Side-chain replacements in a minibinder against a Chitinophagaceae thioesterase

Target, a thioesterase from Chitinophagaceae: MQHLLESFYTVRFSDCDPFRHLNNARYIDYFLNAREDHLKHYYDMDLATFYKKGSGWVVVQHEINYLRPAAFNEKICIRTGLLEISSEHLLVEMTLLDEKKSQLKALMHTTFTPVSLNTGKREAHSNEFMEFISDKALADVDKEAISVKERIEYWQQIIRPLAITQSIIIK

Starting minibinder: MITLEEARRRFPDADRVRVYPVPVDPDLRAVVLLYIRGDRRDRVWLYFDREGRLVDANVIKSPRR

Computed backbone of the complex, before any changes:
């Protein structure tokens, strides 16, 4: 899928709860770090460069669903992609999957708003940024079905292997 | 491969039709049919091979509101 970005991570001991699973609060850190990694690796977009120019983003909202635990020392896949792009906001979808990318473990939607680091106030994305980013949204998104619940269904249906899917019907 | 236009012709009673690639199997396409019946929105996921043959299906019924 075009502009669906991904990387792999290992769940660290210090990030786990007493049941040896990734702590629910730590999912947000894993997702946000992965988004920064993806921008740098796929688009050569280093957030530090924007910070030096006095531009940044703040998180307005997260919406997260936890579906399956990620275990200590498990290798996981994190995917990120843009659902909505405007001069005022970015809506990013982030998914956490098992290593084989066959099981959705968590899904998060995050709204980012551009700000001036010099003033601390919201400002629109520059024309240069909008020209760069406008063709970077996920290609295969039904814009009438972008809720977290609808996106969870989409991912659960699209990532399963067909041979296993023929033996499993989700009601 | 089945296209959106072909899917619309084959399933004219669906209120909405979408076609998605299947990343784990590039020889498949998923067709999603939305059926709106009062306060219920049911979705049918159909999986087609390269020749346009249906090879799997899954029905997801939403609860009534």
């Amino acid at each position: 899928m075009q502009h669906l970005l991904e990387s792999f991570y290992t769940v660290r001991f210090s990030d786990c709860d007493p049941f040896r699973h990734l702590n629910n609060a730590r999912y947000i850190d894993y997702f946000l770090n992965a988004r920064e990694d993806h921008l740098k690796h796929y688009y050569d977009m280093d957030l530090a460069t924007f910070y030096k120019k006095g531009s940044g983003w703040v998180v307005v909202q997260h919406e997260i669903n936890y579906l399956r635990p990620a275990a200590f020392n498990e290798k996981i896949c994190i995917r990120t992609g843009l659902l909505e792009i405007s001069s005022e906001h970015l809506l990013v979808e982030m998914t956490l999957l098992d290593e084989k990318k066959s099981q959705l473990k968590a899904l998060m939607h995050t709204t980012f708003t551009p700000v001036s680091l010099n003033t601390g106030k919201r400002e629109a994305h520059s024309n240069e940024f909008m020209e760069f980013i406008s063709d970077k949204a996920l290609a295969d998104v039904d814009k009438e079905a972008i809720s977290v619940k609808e996106r969870i269904e989409y991912w659960q249906q699209i990532i399963r292997p067909l041979a296993i899917t023929q033996s499993i019907i989700i009601k | 491969m089945i296209t959106l236009e072909e899917a619309r012709r084959r399933f004219p009673d669906a209120d909405r039709v979408r076609v998605y690639p299947v990343p784990v199997d590039p020889d498949l396409r998923a067709v999603v049919l939305l059926y709106i019946r009062g306060d219920r929105r049911d979705r049918v996921w159909l999986y087609f091979d390269r020749e346009g043959r249906l090879v799997d299906a899954n029905v997801i019924k939403s609860p009534r509101r």

Every structure and every change in binding described here is a computed prediction, not a measurement.

1. What does L28K do to the starting design, where this binder loop leucine rests against the target's L162? Prediction: The candidate ranks about the same, so the start remains the running best. The lysine only grazes L162, which suggests that this hydrophobic contact contributes little.

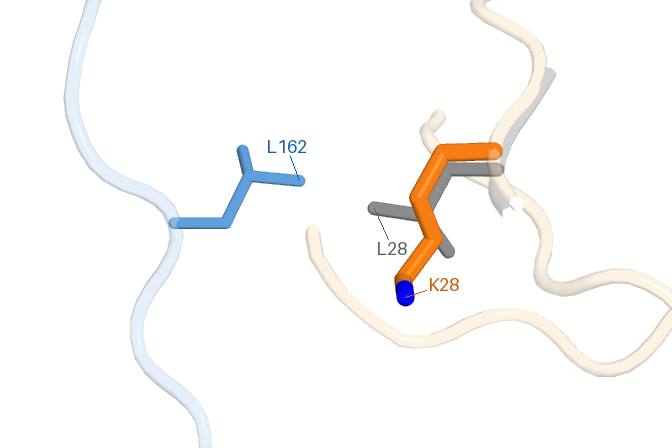
L28K beside target L162, with the old side chain gray, the new one orange and target residues blue. In every panel, a dashed line is a polar contact in that particular model; only those that persist from model to model count as bonds in the text.

2. R16, on the binder's first strand, forms salt bridges with target D142 and E144 and also lies against E144. How does R16K fare? Prediction: It ranks better and becomes the running best. The pose shifts, and lysine keeps the salt bridges without the packing. Its smaller charged tip may fit this acidic loop more easily.

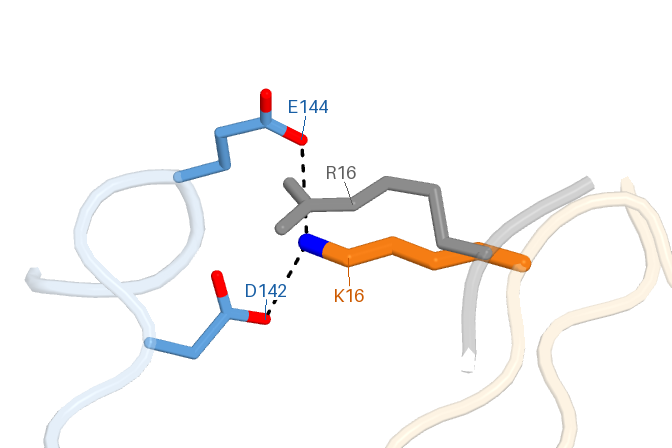
R16K with target D142 and E144.

3. What follows from I60V, which shortens a side chain on the binder's fourth strand that leans on target E153 and Q157? Prediction: The ranking hardly moves, and I60 stays. Valine reaches the same helix residues, so the extra carbon seems dispensable. In a shifted pose, binder R43 pairs with target E150 and binder D56 meets target A163, without evident benefit.

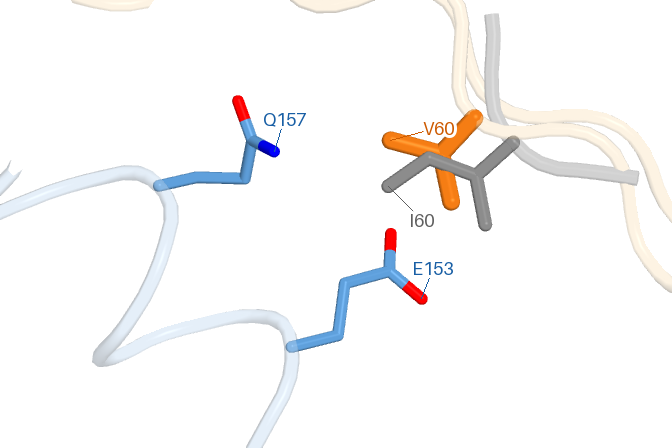
I60V with target E153 and Q157.

4. Y47, on the binder's third strand, hydrogen-bonds to the side chain and backbone of target Q157. What happens when Y47F removes its hydroxyl? Prediction: The effect is positive, and F47 joins the running best. The ring now only brushes target Q157 and R160. These contacts do not explain the gain, though a nonpolar ring may settle more freely along the helix.

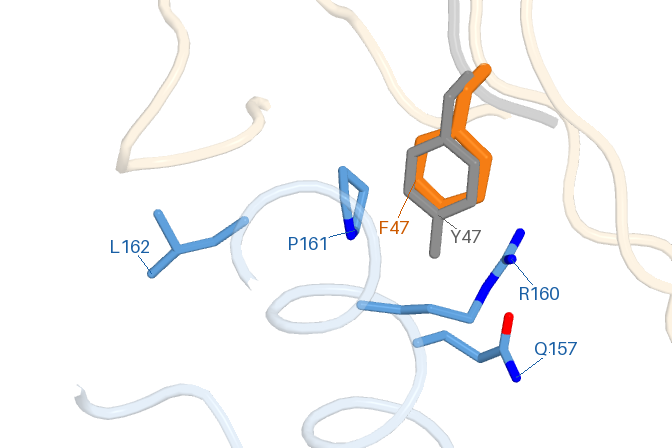
Y47F with target Q157, R160, P161 and L162.

5. How does V24D fare, placing an acid in a binder loop where valine contacts target L162? Prediction: The candidate is predicted to bind better and is carried forward. D24 forms a salt bridge with target R79, a charge pairing that plausibly anchors the loop. The pose shifts too: binder P21 gains a backbone hydrogen bond to target Y154, while binder Y20 leaves target D140.

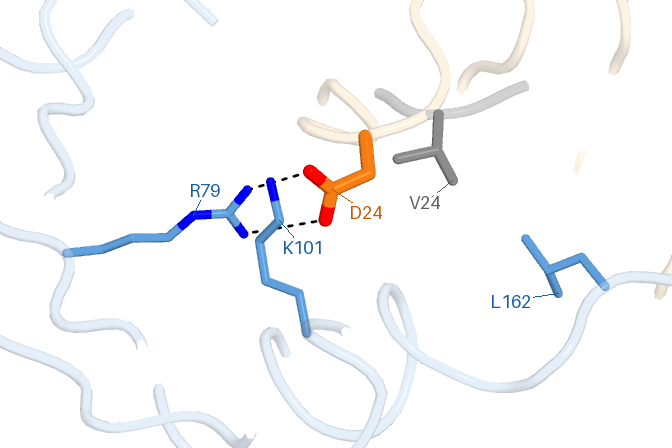
V24D with target R79, K101 and L162.

6. Binder K16 now pairs with target E144. What is the effect of K16Q, polar but uncharged? Prediction: It ranks worse, so lysine stays. Glutamine finds no lasting partner, and binder V22 loses contact with target I158. Since arginine and lysine each form salt bridges here, positive charge is probably what this acidic loop favors.

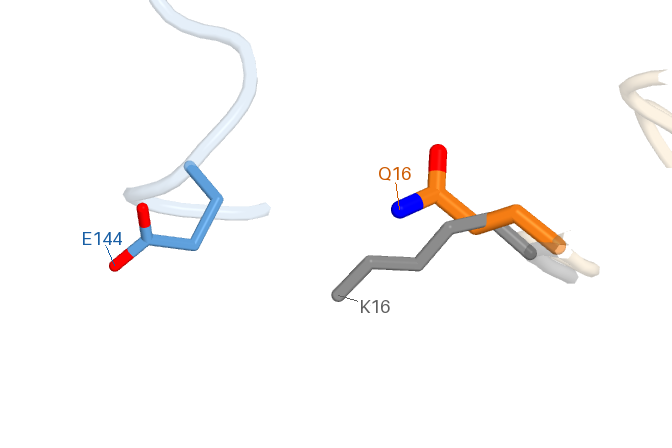
K16Q with target E144.

7. What does L28Q+R43F do, given that binder L28 skims target L162 and R43, on the third strand, forms a salt bridge with target E153? Prediction: The effect is strongly negative, and neither replacement is kept. Neither new residue holds a target contact, and the pose moves. The lost salt bridge is the likelier cause, as position 28 tolerated lysine earlier, but this candidate cannot separate the replacements.

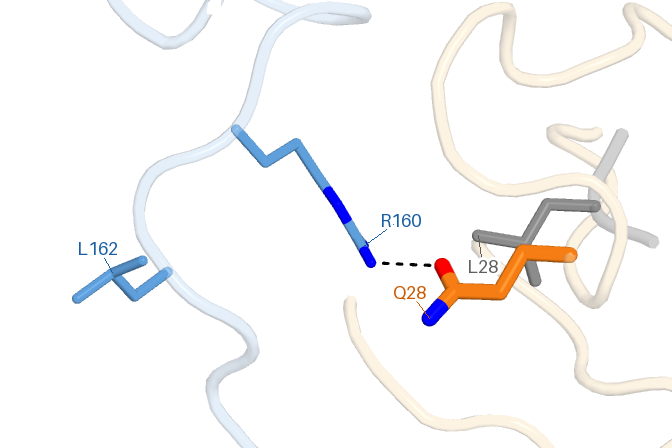
L28Q with target R160 and L162.

8. Binder P21, on the first strand, touches target M1 and D140 and hydrogen-bonds through its backbone to Y154, while binder I60 lies on target E153 and Q157. How does P21E+I60V compare? Prediction: It ranks better, and both replacements enter the running best. V60 keeps the same partners, and the E21 backbone bonds to target D140, perhaps using the amide hydrogen that proline lacks. Binder R18 moves its salt bridge from target D142 to D140, and binder K16 regains D142. I60V made little difference earlier, which hints at P21E, but P21E is never tested alone.

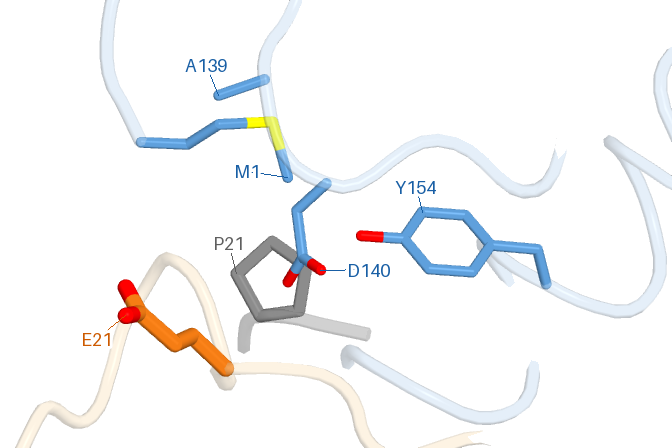
P21E with target M1, A139, D140 and Y154.

9. What comes of R41L, at a position on the binder's third strand with no stable target contact? Prediction: The candidate is predicted to bind worse and is set aside. Leucine makes no contact either, while binder R18 switches from target D140 back to D142. The cause is unclear, although losing a positive charge could weaken attraction to this acidic surface.

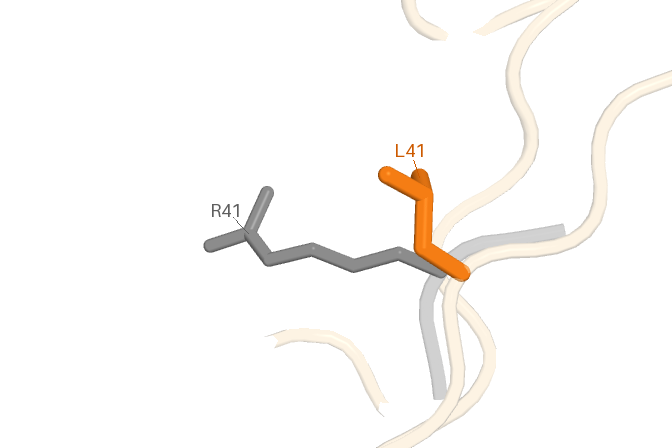
R41L, with no target residue close enough to draw.

10. W45, on the binder's third strand, hydrogen-bonds to target E153 and lies against Y154 and Q157. What happens with W45L? Prediction: It ranks far worse, and tryptophan stays. No reliable bound arrangement emerges, so new contacts cannot be assigned. Leucine lacks both the broad ring and its hydrogen-bond donor, which together probably seat the binder on this helix.

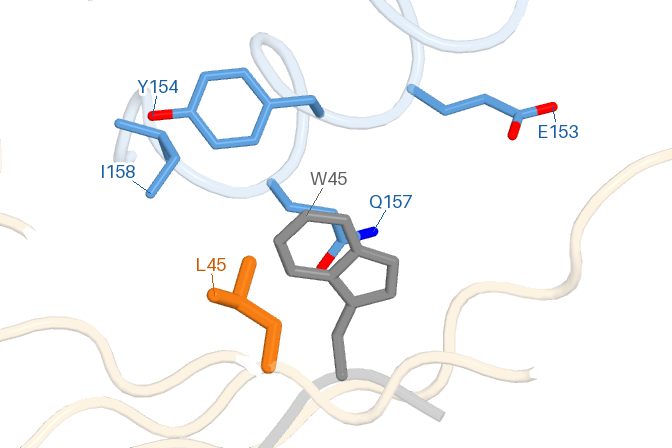
W45L with target E153, Y154, Q157 and I158.

11. How does D24M fare, exchanging the binder's partner for target R79 for a long nonpolar side chain? Prediction: The effect is strongly negative, so D24 remains. Methionine turns to target L162, as valine did, and the pose shifts. Binder P23, F47 and N58 lose their packing against target W155, I158 and R160, respectively. With both nonpolar residues behind aspartate, the salt bridge appears to be what counts.

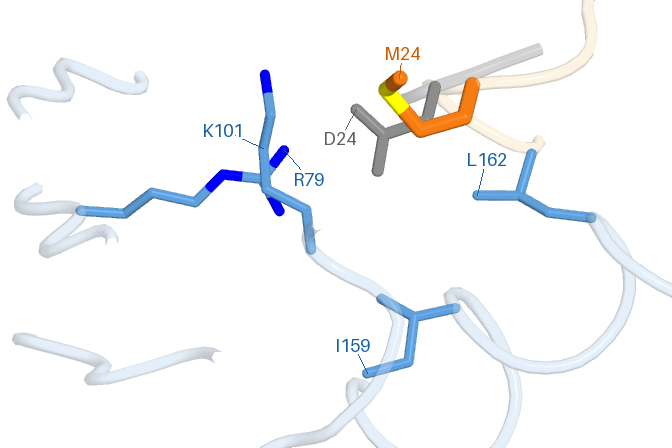
D24M with target R79, K101, I159 and L162.

12. What does I36L do on the binder's second strand, where isoleucine has no regular contact with the target? Prediction: The rank is essentially unchanged, and I36 is retained. Leucine also stays clear of the target, though binder V60 loses its contact with target Q157. A swap between similar side chains away from the interface seems easily absorbed.

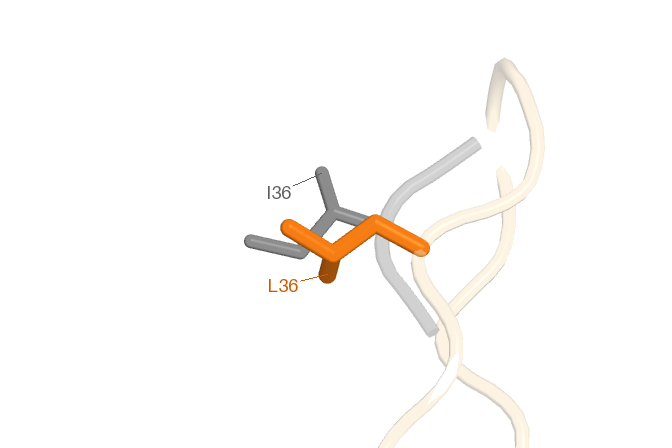
I36L, with no target residue near enough to show.

13. A57, on the binder's fourth strand, lightly touches target R160, and S62, in the following loop, has no lasting partner. What is the effect of A57E+S62R? Prediction: The candidate ranks worse, and both are dropped. R62 forms a salt bridge with target E153, while E57 makes no stable contact. Binder F47 loses target I158 and P161, and binder N58 no longer lies against target R160. Those losses may outweigh the added charge pair.

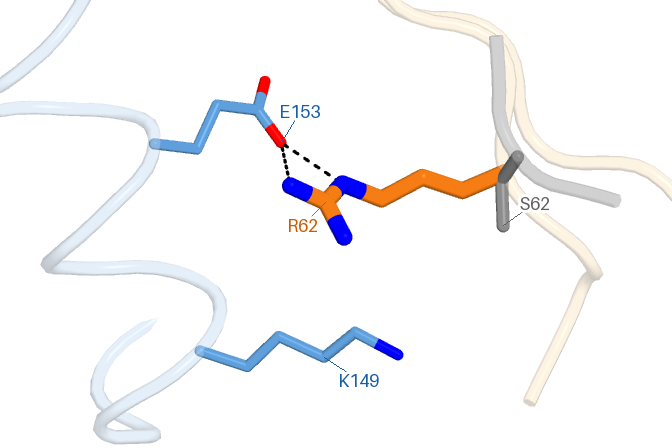
S62R with target K149 and E153.

14. What follows from E51Q, which neutralizes a binder loop residue with no persistent target contact? Prediction: Binding is predicted to be about the same, and the running best stands. Glutamine makes no contact either, so this charge probably matters little to the interface.

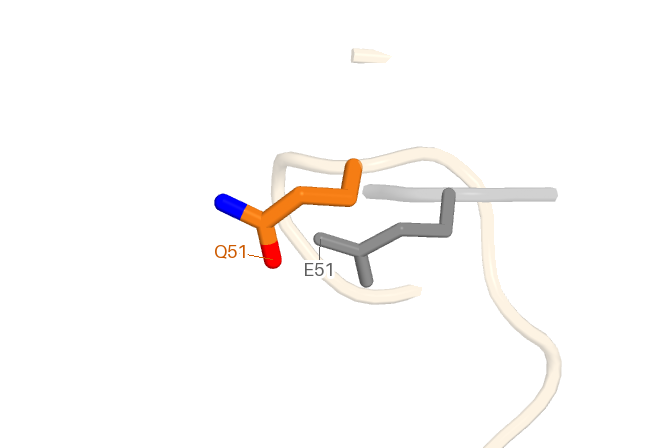
E51Q, with no target residue within drawing range.

15. How does A57E fare alone, replacing the binder alanine that grazes target R160? Prediction: It ranks level with the running best and is not adopted. Glutamate forms no steady pair with R160, and binder F47 loses target P161. This suggests that the decline in candidate 13 comes from S62R, alone or in combination with A57E.

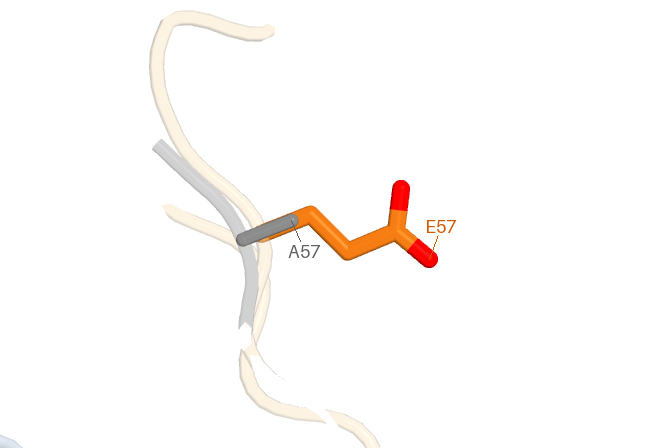
A57E, with no target residue close enough to draw.

16. Binder D25 follows D24 in the loop and has no steady target partner. What does D25A do? Prediction: The effect is negligible, and D25 stays. Alanine gains no contact, so the useful acid in this loop appears to be specifically the one at position 24.

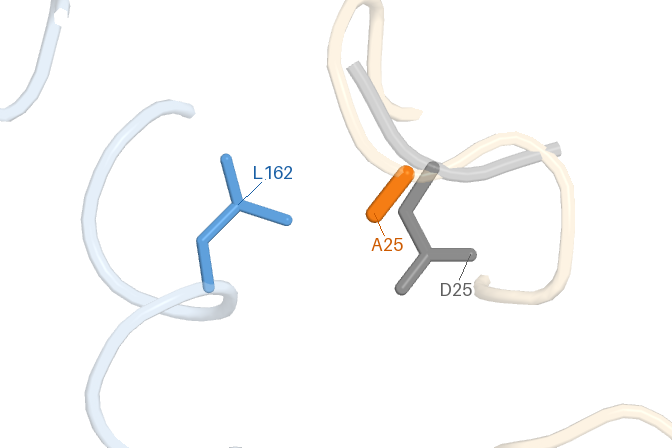
D25A with target L162.

The overall best is candidate 8, which carries R16K+P21E+V24D+Y47F+I60V. It ranks far better than the start, and its interface is predicted with confidence.

Final minibinder: MITLEEARRRFPDADKVRVYEVPDDPDLRAVVLLYIRGDRRDRVWLFFDREGRLVDANVVKSPRR

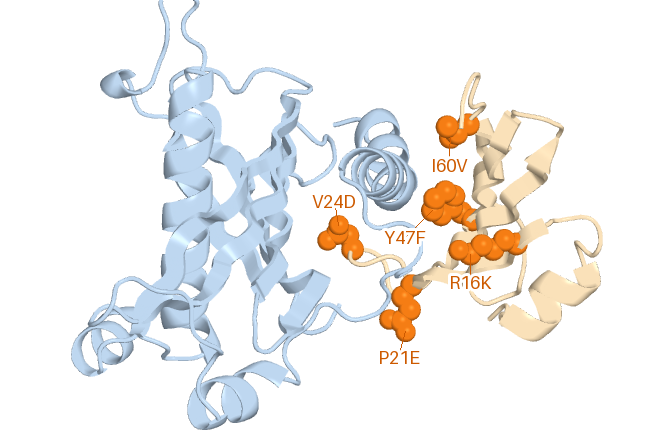
The final complex, with the target pale blue, the binder pale orange and side chains that differ from the start as orange spheres.

Along the target's helical stretch from E153 to I164, the predictions favor aromatic side chains bordered by polar partners. Keep tryptophan at binder position 45, against target E153, Y154 and Q157, and prefer phenylalanine to tyrosine at 47, against target I158 and P161. Arginine at 43 pairs with target E153 and is probably worth keeping, while valine or isoleucine serves at 60. Binder Y20, P23, D56 and N58 also contact this stretch, but are never varied.

Elsewhere, the predictions favor complementary charges. The target's acidic loop of D140, D142 and E144 suits lysine at binder position 16, alongside the untested R18. Glutamate at 21, favored together with V60, offers its backbone to target D140. Target R79 calls for aspartate at binder position 24.

The predictions argue against leucine at binder position 45 or 41, glutamine at 16, nonpolar residues at 24, and the combinations L28Q+R43F and A57E+S62R. Binder positions 25, 28, 36, 51 and 57 tolerate the single replacements tried, with no predicted gain.